Researcher: The target is a TlpA family protein disulfide reductase from Butyricimonas: MSLSDLKGKYVYIDVWATWCGPCNAEIPHLKKLEEEFEGRNIYFVSISCDDSRNAWERFVQVKQLGGIQLHMGGDKSFMEAIRCKGIPRFMLIDQDGKFLNANMPRPSDGKTLEILNALPGL

The starting binder is a nanobody: EVQLVESGGGLVQPGGSLTLSCAASGFTVSSFIMAWYRQAPGKKRELVAAIIGGVLALYMDSVKGRFTISRDNAKNSVYLQMNSLRAEDTAVYYCARFSVGPSVPPSWGQGTLVTVSS

Predicted starting complex, target first:
Amino acid sequence: MSLSDLKGKYVYIDVWATWCGPCNAEIPHLKKLEEEFEGRNIYFVSISCDDSRNAWERFVQVKQLGGIQLHMGGDKSFMEAIRCKGIPRFMLIDQDGKFLNANMPRPSDGKTLEILNALPGL
Amino acid sequence: EVQLVESGGGLVQPGGSLTLSCAASGFTVSSFIMAWYRQAPGKKRELVAAIIGGVLALYMDSVKGRFTISRDNAKNSVYLQMNSLRAEDTAVYYCARFSVGPSVPPSWGQGTLVTVSS
């Protein structure tokens, strides 16, 4: 067990829904980020706020979405905890499990790659 | 070797409580996204709760307010406190550790059976 195994991982979070046009537009850019950081100390987590679990599951399967795909349903406590007033929403959690940036730029924004490349231990 | 060992399942009456435990070895639970899933007979395995970093917990709608996911880093364990149990909560419950690669499946435990019945 190395010292790096004792630290957590960064988490890039995408809060989205299948019916959200601007969210869908980010999918190819998110896939590119996932490929760029493959094998590195970072999770990519997509959390769907779709009401329909079936619509979400079908969309994930048909579009071959990567990363960790989770579905919250109507869990208001999660949306309140992150103070999310709209989607898409992107966030970054640091290796200590704390919010580094609760309003990350979208995957399509060049600043996203700049921020991720500058993170220590990544 | 990564191992996840669930315990704490059993038979309980509706309205009762159980605490599920997931003892982890071969890795540090605080370093990974950890989750509980469940699978009822004839149904797909579904997410129950997840701890995402140190700041976020996510719950499926039907368990929200009744179940609490937590972890104890000193014991390298993850817990699911289940209160106000209903017959629909009957399932095999699995502890999961998510991998960082997009194509790498989670690591799963063997599961622990929870039966909610009169």
């Amino acid at each position: 067990m190395s010292l790096s195994d004792l630290k957590g991982k960064y988490v890039y979070i995408d809060v989205w829904a299948t019916w959200c046009g601007p969210c869908n537009a980010e999918i190819p850019h998110l896939k590119k980020l996932e490929e760029e950081f493959e094998g590195r100390n970072i999770y990519f987590v997509s959390i769907s706020c779709d009401d329909s679990r079936n619509a979400w599951e079908r969309f994930v399967q048909v579009k071959q979405l990567g990363g960790i795909q989770l579905h919250m349903g109507g869990d208001k406590s999660f949306m309140e905890a992150i103070r999310c007033k709209g989607i898409p929403r992107f966030m970054l959690i640091d290796q200590d499990g704390k919010f580094l940036n609760a309003n990350m730029p979208r995957p399509s924004d060049g600043k996203t790659l700049e921020i991720l490349n500058a993170l220590p231990g990544l | 070797e990564v191992q996840l060992v669930e315990s704490g399942g059993g038979l309980v009456q509706p309205g009762g409580s159980l605490t599920l435990s997931c003892a982890a070895s071969g890795f540090t639970v605080s370093s990974f996204i950890m989750a509980w899933y469940r699978q009822a007979p004839g149904k797909k395995r579904e997410l129950v709760a997840a701890i995402i970093g140190g700041v976020l917990a996510l719950y499926m709608d039907s368990v929200k307010g009744r179940f609490t996911i937590s972890r104890d880093n000193a014991k390298n364990s993850v817990y699911l406190q289940m209160n106000s149990l209903r017959a629909e909560d009957t399932a095999v419950y699995y502890c999961a550790r998510f991998s960082v690669g997009p194509s790498v499946p989670p690591s799963w435990g063997q599961g622990t059976l929870v039966t909610v019945s009169s």

How does it sit?

Modeller: All structures and outcomes here are predictions, with no measurements behind them. Numbering runs sequentially along each chain, not by an antibody scheme.

In CDR1, Ser31 hydrogen bonds to the target's Asp5 to Lys9 stretch. The backbones of Ile33 in CDR1 and Phe98 in CDR3 bond to target Tyr43, on a strand. CDR2 lays Val55, Leu56 and Leu58 across a hydrophobic surface that includes target Leu70, Phe78 and Ile93. The framework adds contacts, including Asp61 and Lys64 at the target's Gly74 loop. This design is our first parent, the running best to which changes are made.

Researcher: Take L58F+F98L+P105G. Binder Leu58 touches target Ile47, Leu70 and Met72, Phe98 rests on target Ile68, and Pro105 in CDR3 has no stable contact. Is predicted binding preserved, improved or reduced?

Modeller: Greatly reduced, and the variant cannot be placed reliably. Crowding at 58 or losing the ring at 98 could be responsible, but the changes cannot be separated.

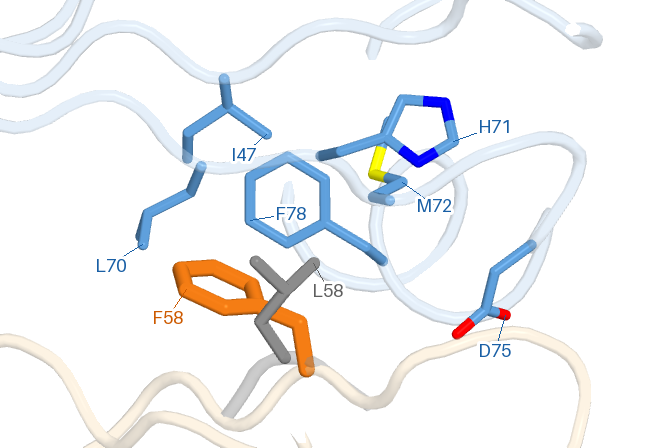
L58F near target Ile47, Leu70 and Met72, with the old side chain gray, the new one orange and target residues blue. Here and below, any dashes link polar atoms that lie close in one sampled model; some don't hold up in repeat predictions, and the text doesn't count them.

Researcher: Binder Ser30 grazes target Gly8, Val55 lies against target Ile93 and Phe99, and Phe98 meets target Tyr43 and Ile68. If I introduce S30A+V55I+F98I, does predicted binding go down?

Modeller: Yes, it drops steeply, leaving no dependable pose. Both trials replace the aromatic ring at 98, which makes that loss a suspect, though neither isolates it.

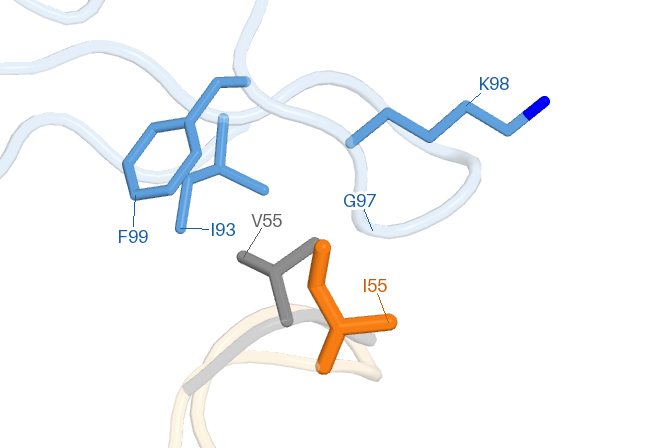
V55I near target Ile93 and Phe99.

Researcher: Binder Ser31 bonds to the backbone of target Asp5 and Lys7. How should S31A rank against the parent?

Modeller: Far below it in predicted binding, with no trustworthy placement. Alanine lacks the hydroxyl, so this parent probably relies on those bonds to seat CDR1.

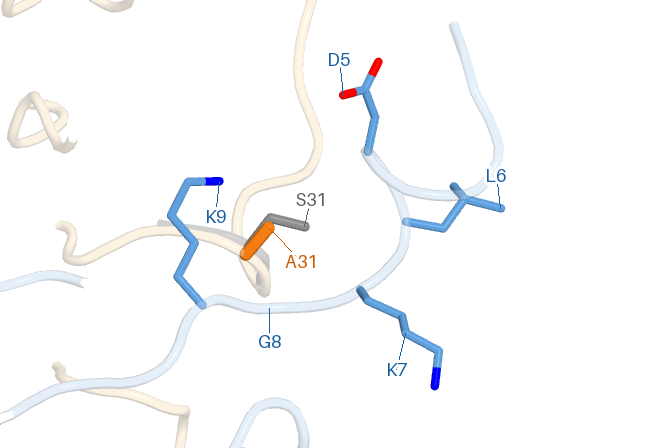
S31A laid onto the parent's pose, near target Asp5, Lys7 and Lys9.

Researcher: Binder Leu56 nestles among target Phe78, Ile82, Ile93 and Phe99. Thr28 only brushes target Asp5, and Ser99 target Tyr43 and Ile68. Does T28S+L56N+S99Q preserve, improve or reduce binding?

Modeller: The prediction is a large reduction, with the pose unresolved. A polar amide in the hydrophobic pocket around 56 is a plausible cause, although the other changes may contribute.

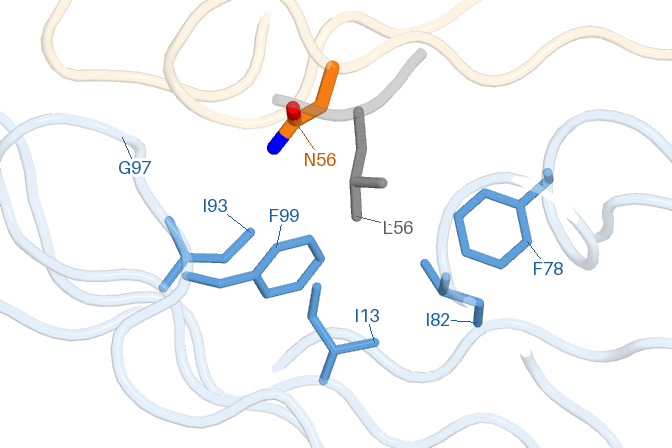
L56N laid onto the parent's pose, near target Phe78, Ile82, Ile93 and Phe99.

Researcher: Binder Gly54 shares a backbone hydrogen bond with target Gly97, Phe98 covers target Ile68, and Val100 touches target Lys9 and Tyr43. With G54K+F98E+V100W, does binding go down?

Modeller: Yes, it is predicted to fall sharply, and no clear pose emerges. Lost glycine flexibility, a charge beside target Ile68 and extra bulk at 100 could each play a part.

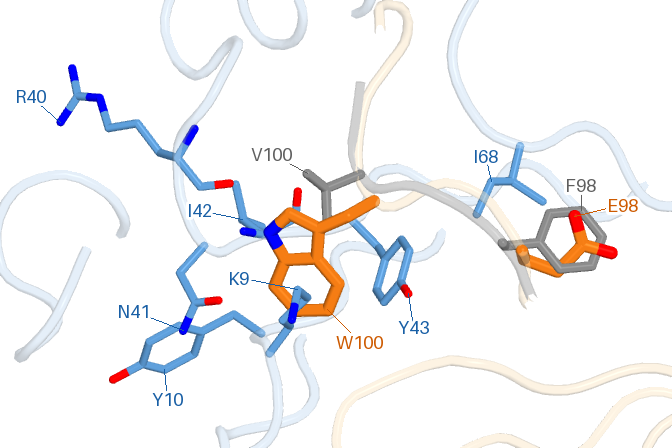
V100W and F98E laid onto the parent's pose, near target Lys9, Tyr43 and Ile68.

Researcher: Pro102 in CDR3 hardly reaches target Glu38 and Gly67. Where does P102R rank?

Modeller: Above the parent in predicted binding, so it becomes the new parent. Arg102 lies along target Glu34, Glu35 and Glu38, forms salt bridges with the latter two, and bonds to Glu38 through its backbone. The gain may come from fitting a flexible side chain against this acidic helix end and freeing a backbone NH, which proline lacks. It need not come from charge.

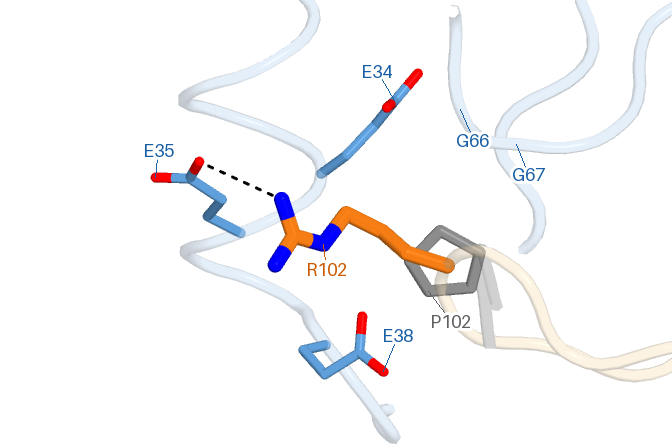
P102R near target Glu34, Glu35 and Glu38.

Researcher: Binder Phe98 still rests on target Ile68 and bonds to Tyr43. Is binding preserved, improved or reduced following F98Y?

Modeller: Preserved in the prediction, and the parent stays. Tyr98 keeps both contacts and also leans on target Tyr43. Either aromatic ring seems to serve, with no evident benefit from the hydroxyl.

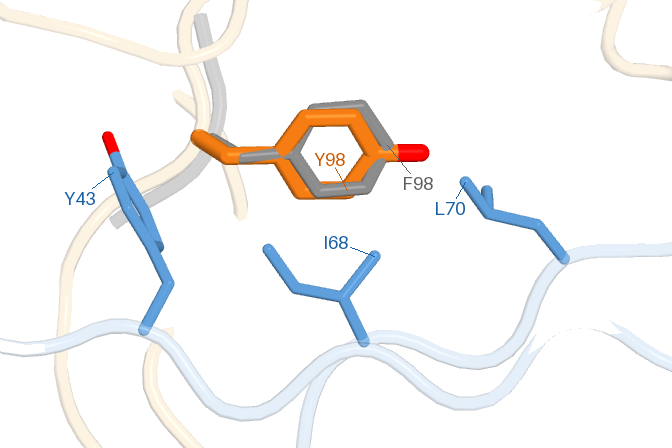
F98Y near target Tyr43, Ile68 and Leu70.

Researcher: In this parent, Leu58 contacts target Ile47, Leu70, Met72 and Phe78. So if I introduce L58H, does binding go down?

Modeller: Yes, modelled binding drops. His58 gains a hydrogen bond to the backbone of target His71 but loses Ile47 and Phe78. The polar contact apparently cannot repay the lost hydrophobic packing.

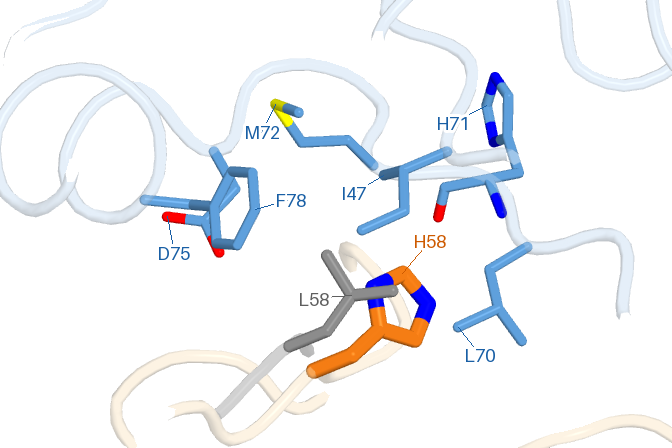
L58H near target Ile47, His71 and Phe78.

Researcher: Binder Ser31 now bonds to target Lys7 and Lys9. How should S31D be ranked?

Modeller: Far below the parent, by prediction. Asp31 touches target Lys7 and Gly8 and bonds to the Gly8 backbone, but both original bonds vanish. A carboxylate cannot donate a hydrogen bond as serine does, which probably shifts the loop.

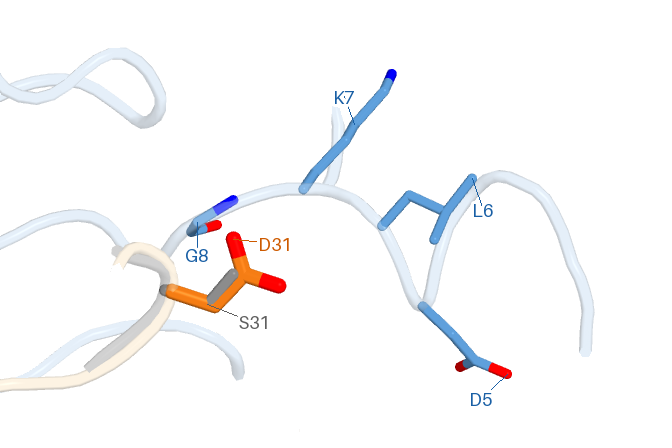
S31D near target Lys7 and Gly8.

Researcher: Binder Arg102 has salt bridges to target Glu35 and Glu38. Does R102I preserve, improve or reduce binding?

Modeller: Computed binding is preserved, and the parent keeps arginine. Ile102 retains the packing against the target glutamates and the backbone bond to Glu38. That suggests the salt bridges are dispensable, though one gained between binder Lys44 and target Glu57 may compensate.

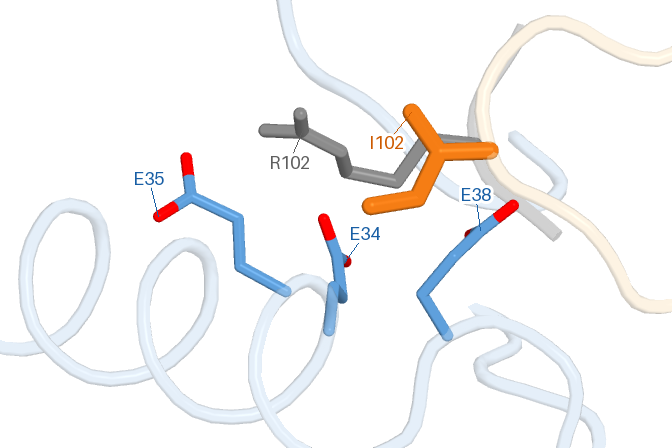
R102I near target Glu34, Glu35 and Glu38.

Researcher: Binder Val100 sits against target Lys9 and Tyr43. Does binding go down with V100W alone?

Modeller: Yes, the predicted drop is large. Trp100 touches the same residues, but other contacts rearrange: binder Phe32 leaves target Lys9, Ile33 leaves target Val11, and Gly54 loses its bond to target Gly97. The bulky indole probably pushes the nanobody out of position.

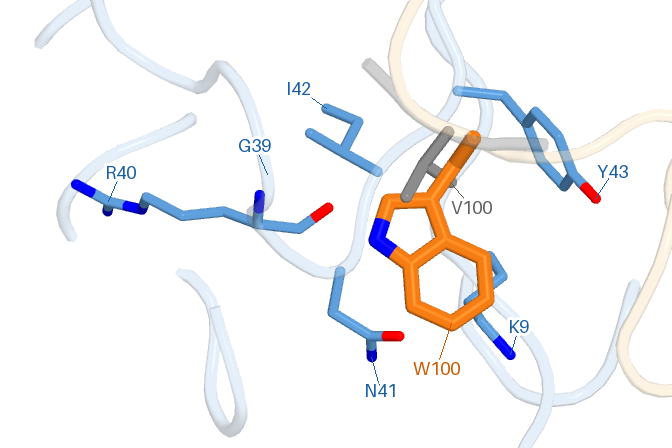
V100W near target Lys9 and Tyr43.

Researcher: Back to binder Arg102, lying along target Glu34, Glu35 and Glu38. Where does R102F rank?

Modeller: Below the parent in predicted binding. Phe102 keeps the packing and backbone bond and also reaches target Gly66. Isoleucine gives up the salt bridges without penalty, so the rigid ring may fit less comfortably, but the contacts don't settle it.

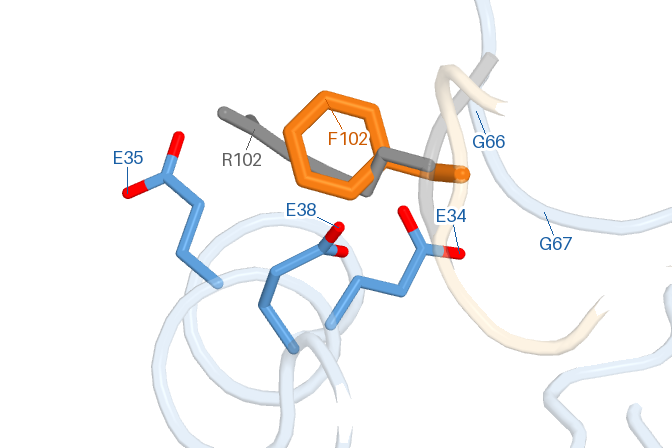
R102F near target Glu35, Glu38 and Gly66.

Researcher: Ile52 in CDR2 touches target Leu70, while binder Ser30 and Gly101 skim target Gly8 and Glu38, respectively. Is binding preserved, improved or reduced following S30Q+I52Y+G101Q?

Modeller: It is predicted to be preserved, and the changes are not carried forward. Tyr52 switches to target Lys9, Val11 and Ile93, bonding to the Lys9 backbone, while the glutamines make little contact. Binder Ile33 and Arg102 lose some packing, so gains and losses may cancel.

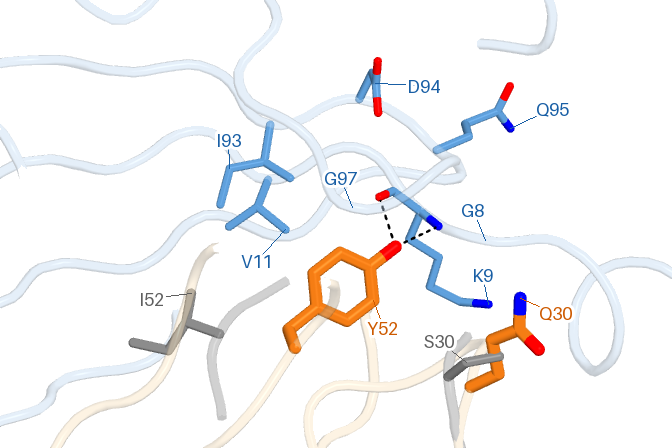
I52Y and S30Q near target Gly8, Lys9, Val11 and Ile93.

Researcher: In CDR2, Gly53 grazes target Ile93 and Gly97, Val55 touches target Phe99, and Leu56 target Phe78. If I introduce G53V+V55H+L56E, does binding go down?

Modeller: Yes, predicted binding falls a long way, with no reliable pose. Burying a charge at 56 is probably costly, which would fit the variant containing L56N, but again the change is not isolated.

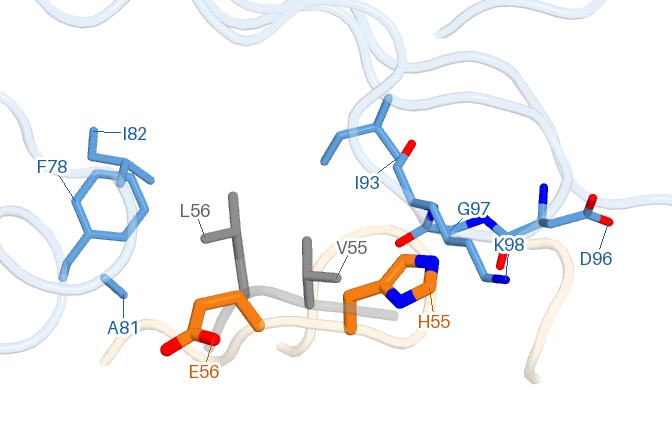
L56E and V55H laid onto the parent's pose, near target Phe78, Ile82 and Ile93.

Researcher: Binder Phe32 and Val100 both touch target Lys9, Val100 also meets target Tyr43, and Ala57 just reaches target Phe78. How should F32Y+A57I+V100P rank?

Modeller: Above the parent in the prediction, so these changes join P102R in the new parent. Each new residue has the same partners as the old, so the contacts don't explain the gain. Proline might stiffen CDR3 in a useful shape, but no single change can be credited.

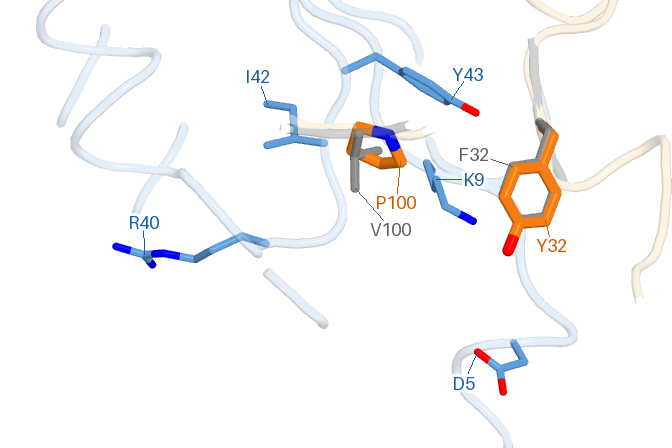
V100P and F32Y near target Lys9 and Tyr43.

Researcher: Binder Ser31 still bonds to target Lys7 and Lys9. Ser99 brushes target Tyr43, and Gly101 target Glu38 and Gly67. Does S31A+S99E+G101S preserve, improve or reduce binding?

Modeller: Modelled binding is preserved, and the parent stays. Ala31 loses the bond to target Lys7 but keeps that to Lys9 and touches Leu6. Glu99 makes little contact, Ser101 bonds to target Glu38, and binder Thr28 and Tyr32 gain bonds to target Asp5. These may replace the hydroxyl's anchoring, which would explain why S31A is tolerated here but costly in the starting design.

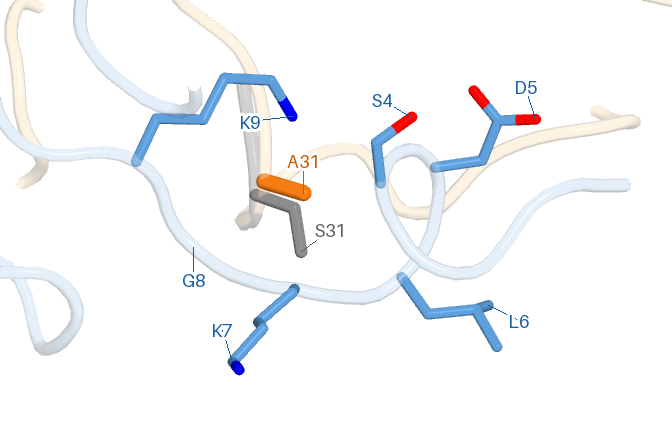
S31A near target Asp5, Leu6, Lys7 and Lys9.

Researcher: Binder Leu58 sits among target Ile47, Leu70, Met72 and Phe78. Gly53 skims target Ile93 and Gly97, and Ser99 target Tyr43. With G53A+L58N+S99E, does binding go down?

Modeller: Yes, it is predicted to drop. Ala53 gains packing with target Ile93, but Asn58 keeps only target Leu70, adding a bond to the His71 backbone. Binder Gly54 also loses its backbone bond. As with histidine, poorer hydrophobic coverage at 58 is a likely contributor.

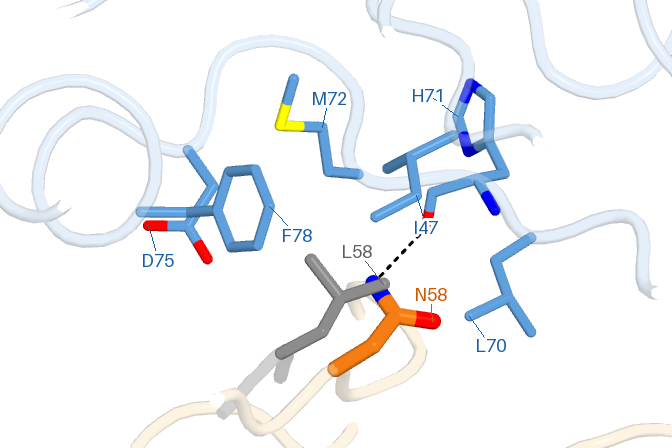
L58N near target Ile47, Leu70 and His71.

Researcher: Binder Ile52 rests on target Leu70, Ile57 grazes target Phe78, and Phe98 covers target Ile68. Where does I52M+I57V+F98Y rank?

Modeller: Below the parent in computed binding. Met52 moves to target Ile47, Val57 and Tyr98 keep the old contacts, and binder Gly54 loses its bond to target Gly97. F98Y alone is neutral in an earlier parent, so the CDR2 changes seem the likelier cause.

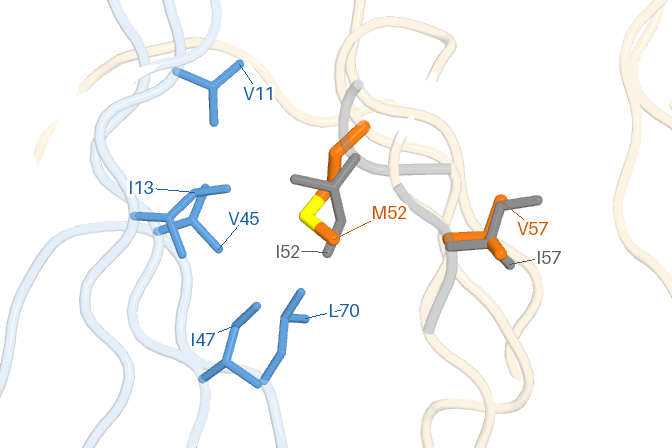
I52M and I57V near target Ile47 and Leu70.

Researcher: Take L58N by itself, replacing the leucine against target Ile47, Leu70, Met72 and Phe78. Is predicted binding preserved, improved or reduced?

Modeller: Greatly reduced. Asn58 again bonds to the target His71 backbone and keeps only Leu70 of those partners, which supports a need for hydrophobic packing here. The milder loss alongside G53A+S99E suggests that one or both cushion it.

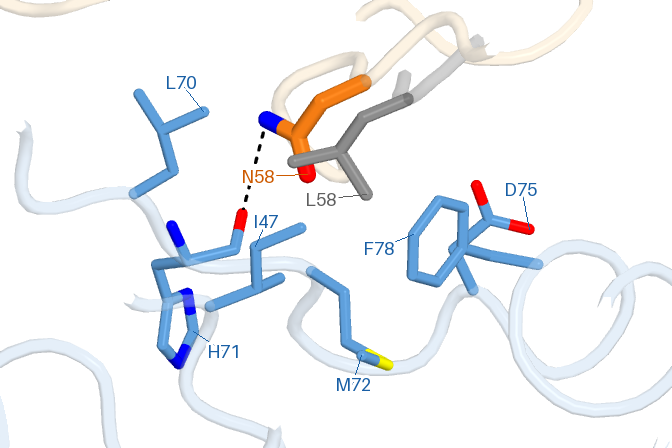
L58N near target Leu70, His71, Met72 and Phe78.

Researcher: Which design is best overall?

Modeller: The one carrying F32Y+A57I+V100P+P102R, which has a confidently modelled interface and is predicted to bind far better than the start: EVQLVESGGGLVQPGGSLTLSCAASGFTVSSYIMAWYRQAPGKKRELVAAIIGGVLILYMDSVKGRFTISRDNAKNSVYLQMNSLRAEDTAVYYCARFSPGRSVPPSWGQGTLVTVSS

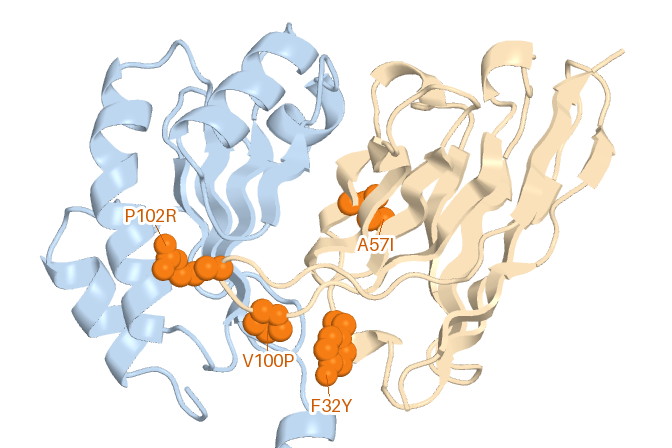
The final complex, with the target pale blue, the binder pale orange and side chains that differ from the start as orange spheres.

Researcher: What does this target want from a binder?

Modeller: The predictions favor aliphatic side chains in CDR2 against the target's hydrophobic surface. The clearest case is Leu58, on target Ile47, Leu70, Met72 and Phe78. Leu56, on target Phe78, Ile93 and Phe99, looks similar, though its evidence comes from combined changes.

Around that patch, they favor backbone hydrogen bonds from binder 33 and 98 to target Tyr43, and an aromatic ring at 98 over target Ile68. Serine suits 31, with alanine tolerated in a setting where other bonds hold CDR1. Position 100 suits a compact residue, valine or proline, against target Lys9 and Tyr43. At 102, arginine or isoleucine can lie along the target's glutamates and bond to Glu38 through the backbone.

They argue against polar residues at 58 and probably 56, aspartate at 31, tryptophan at 100, and proline or phenylalanine at 102. On the hydrophobic patch, they favor keeping the packing over trading it for a new hydrogen bond.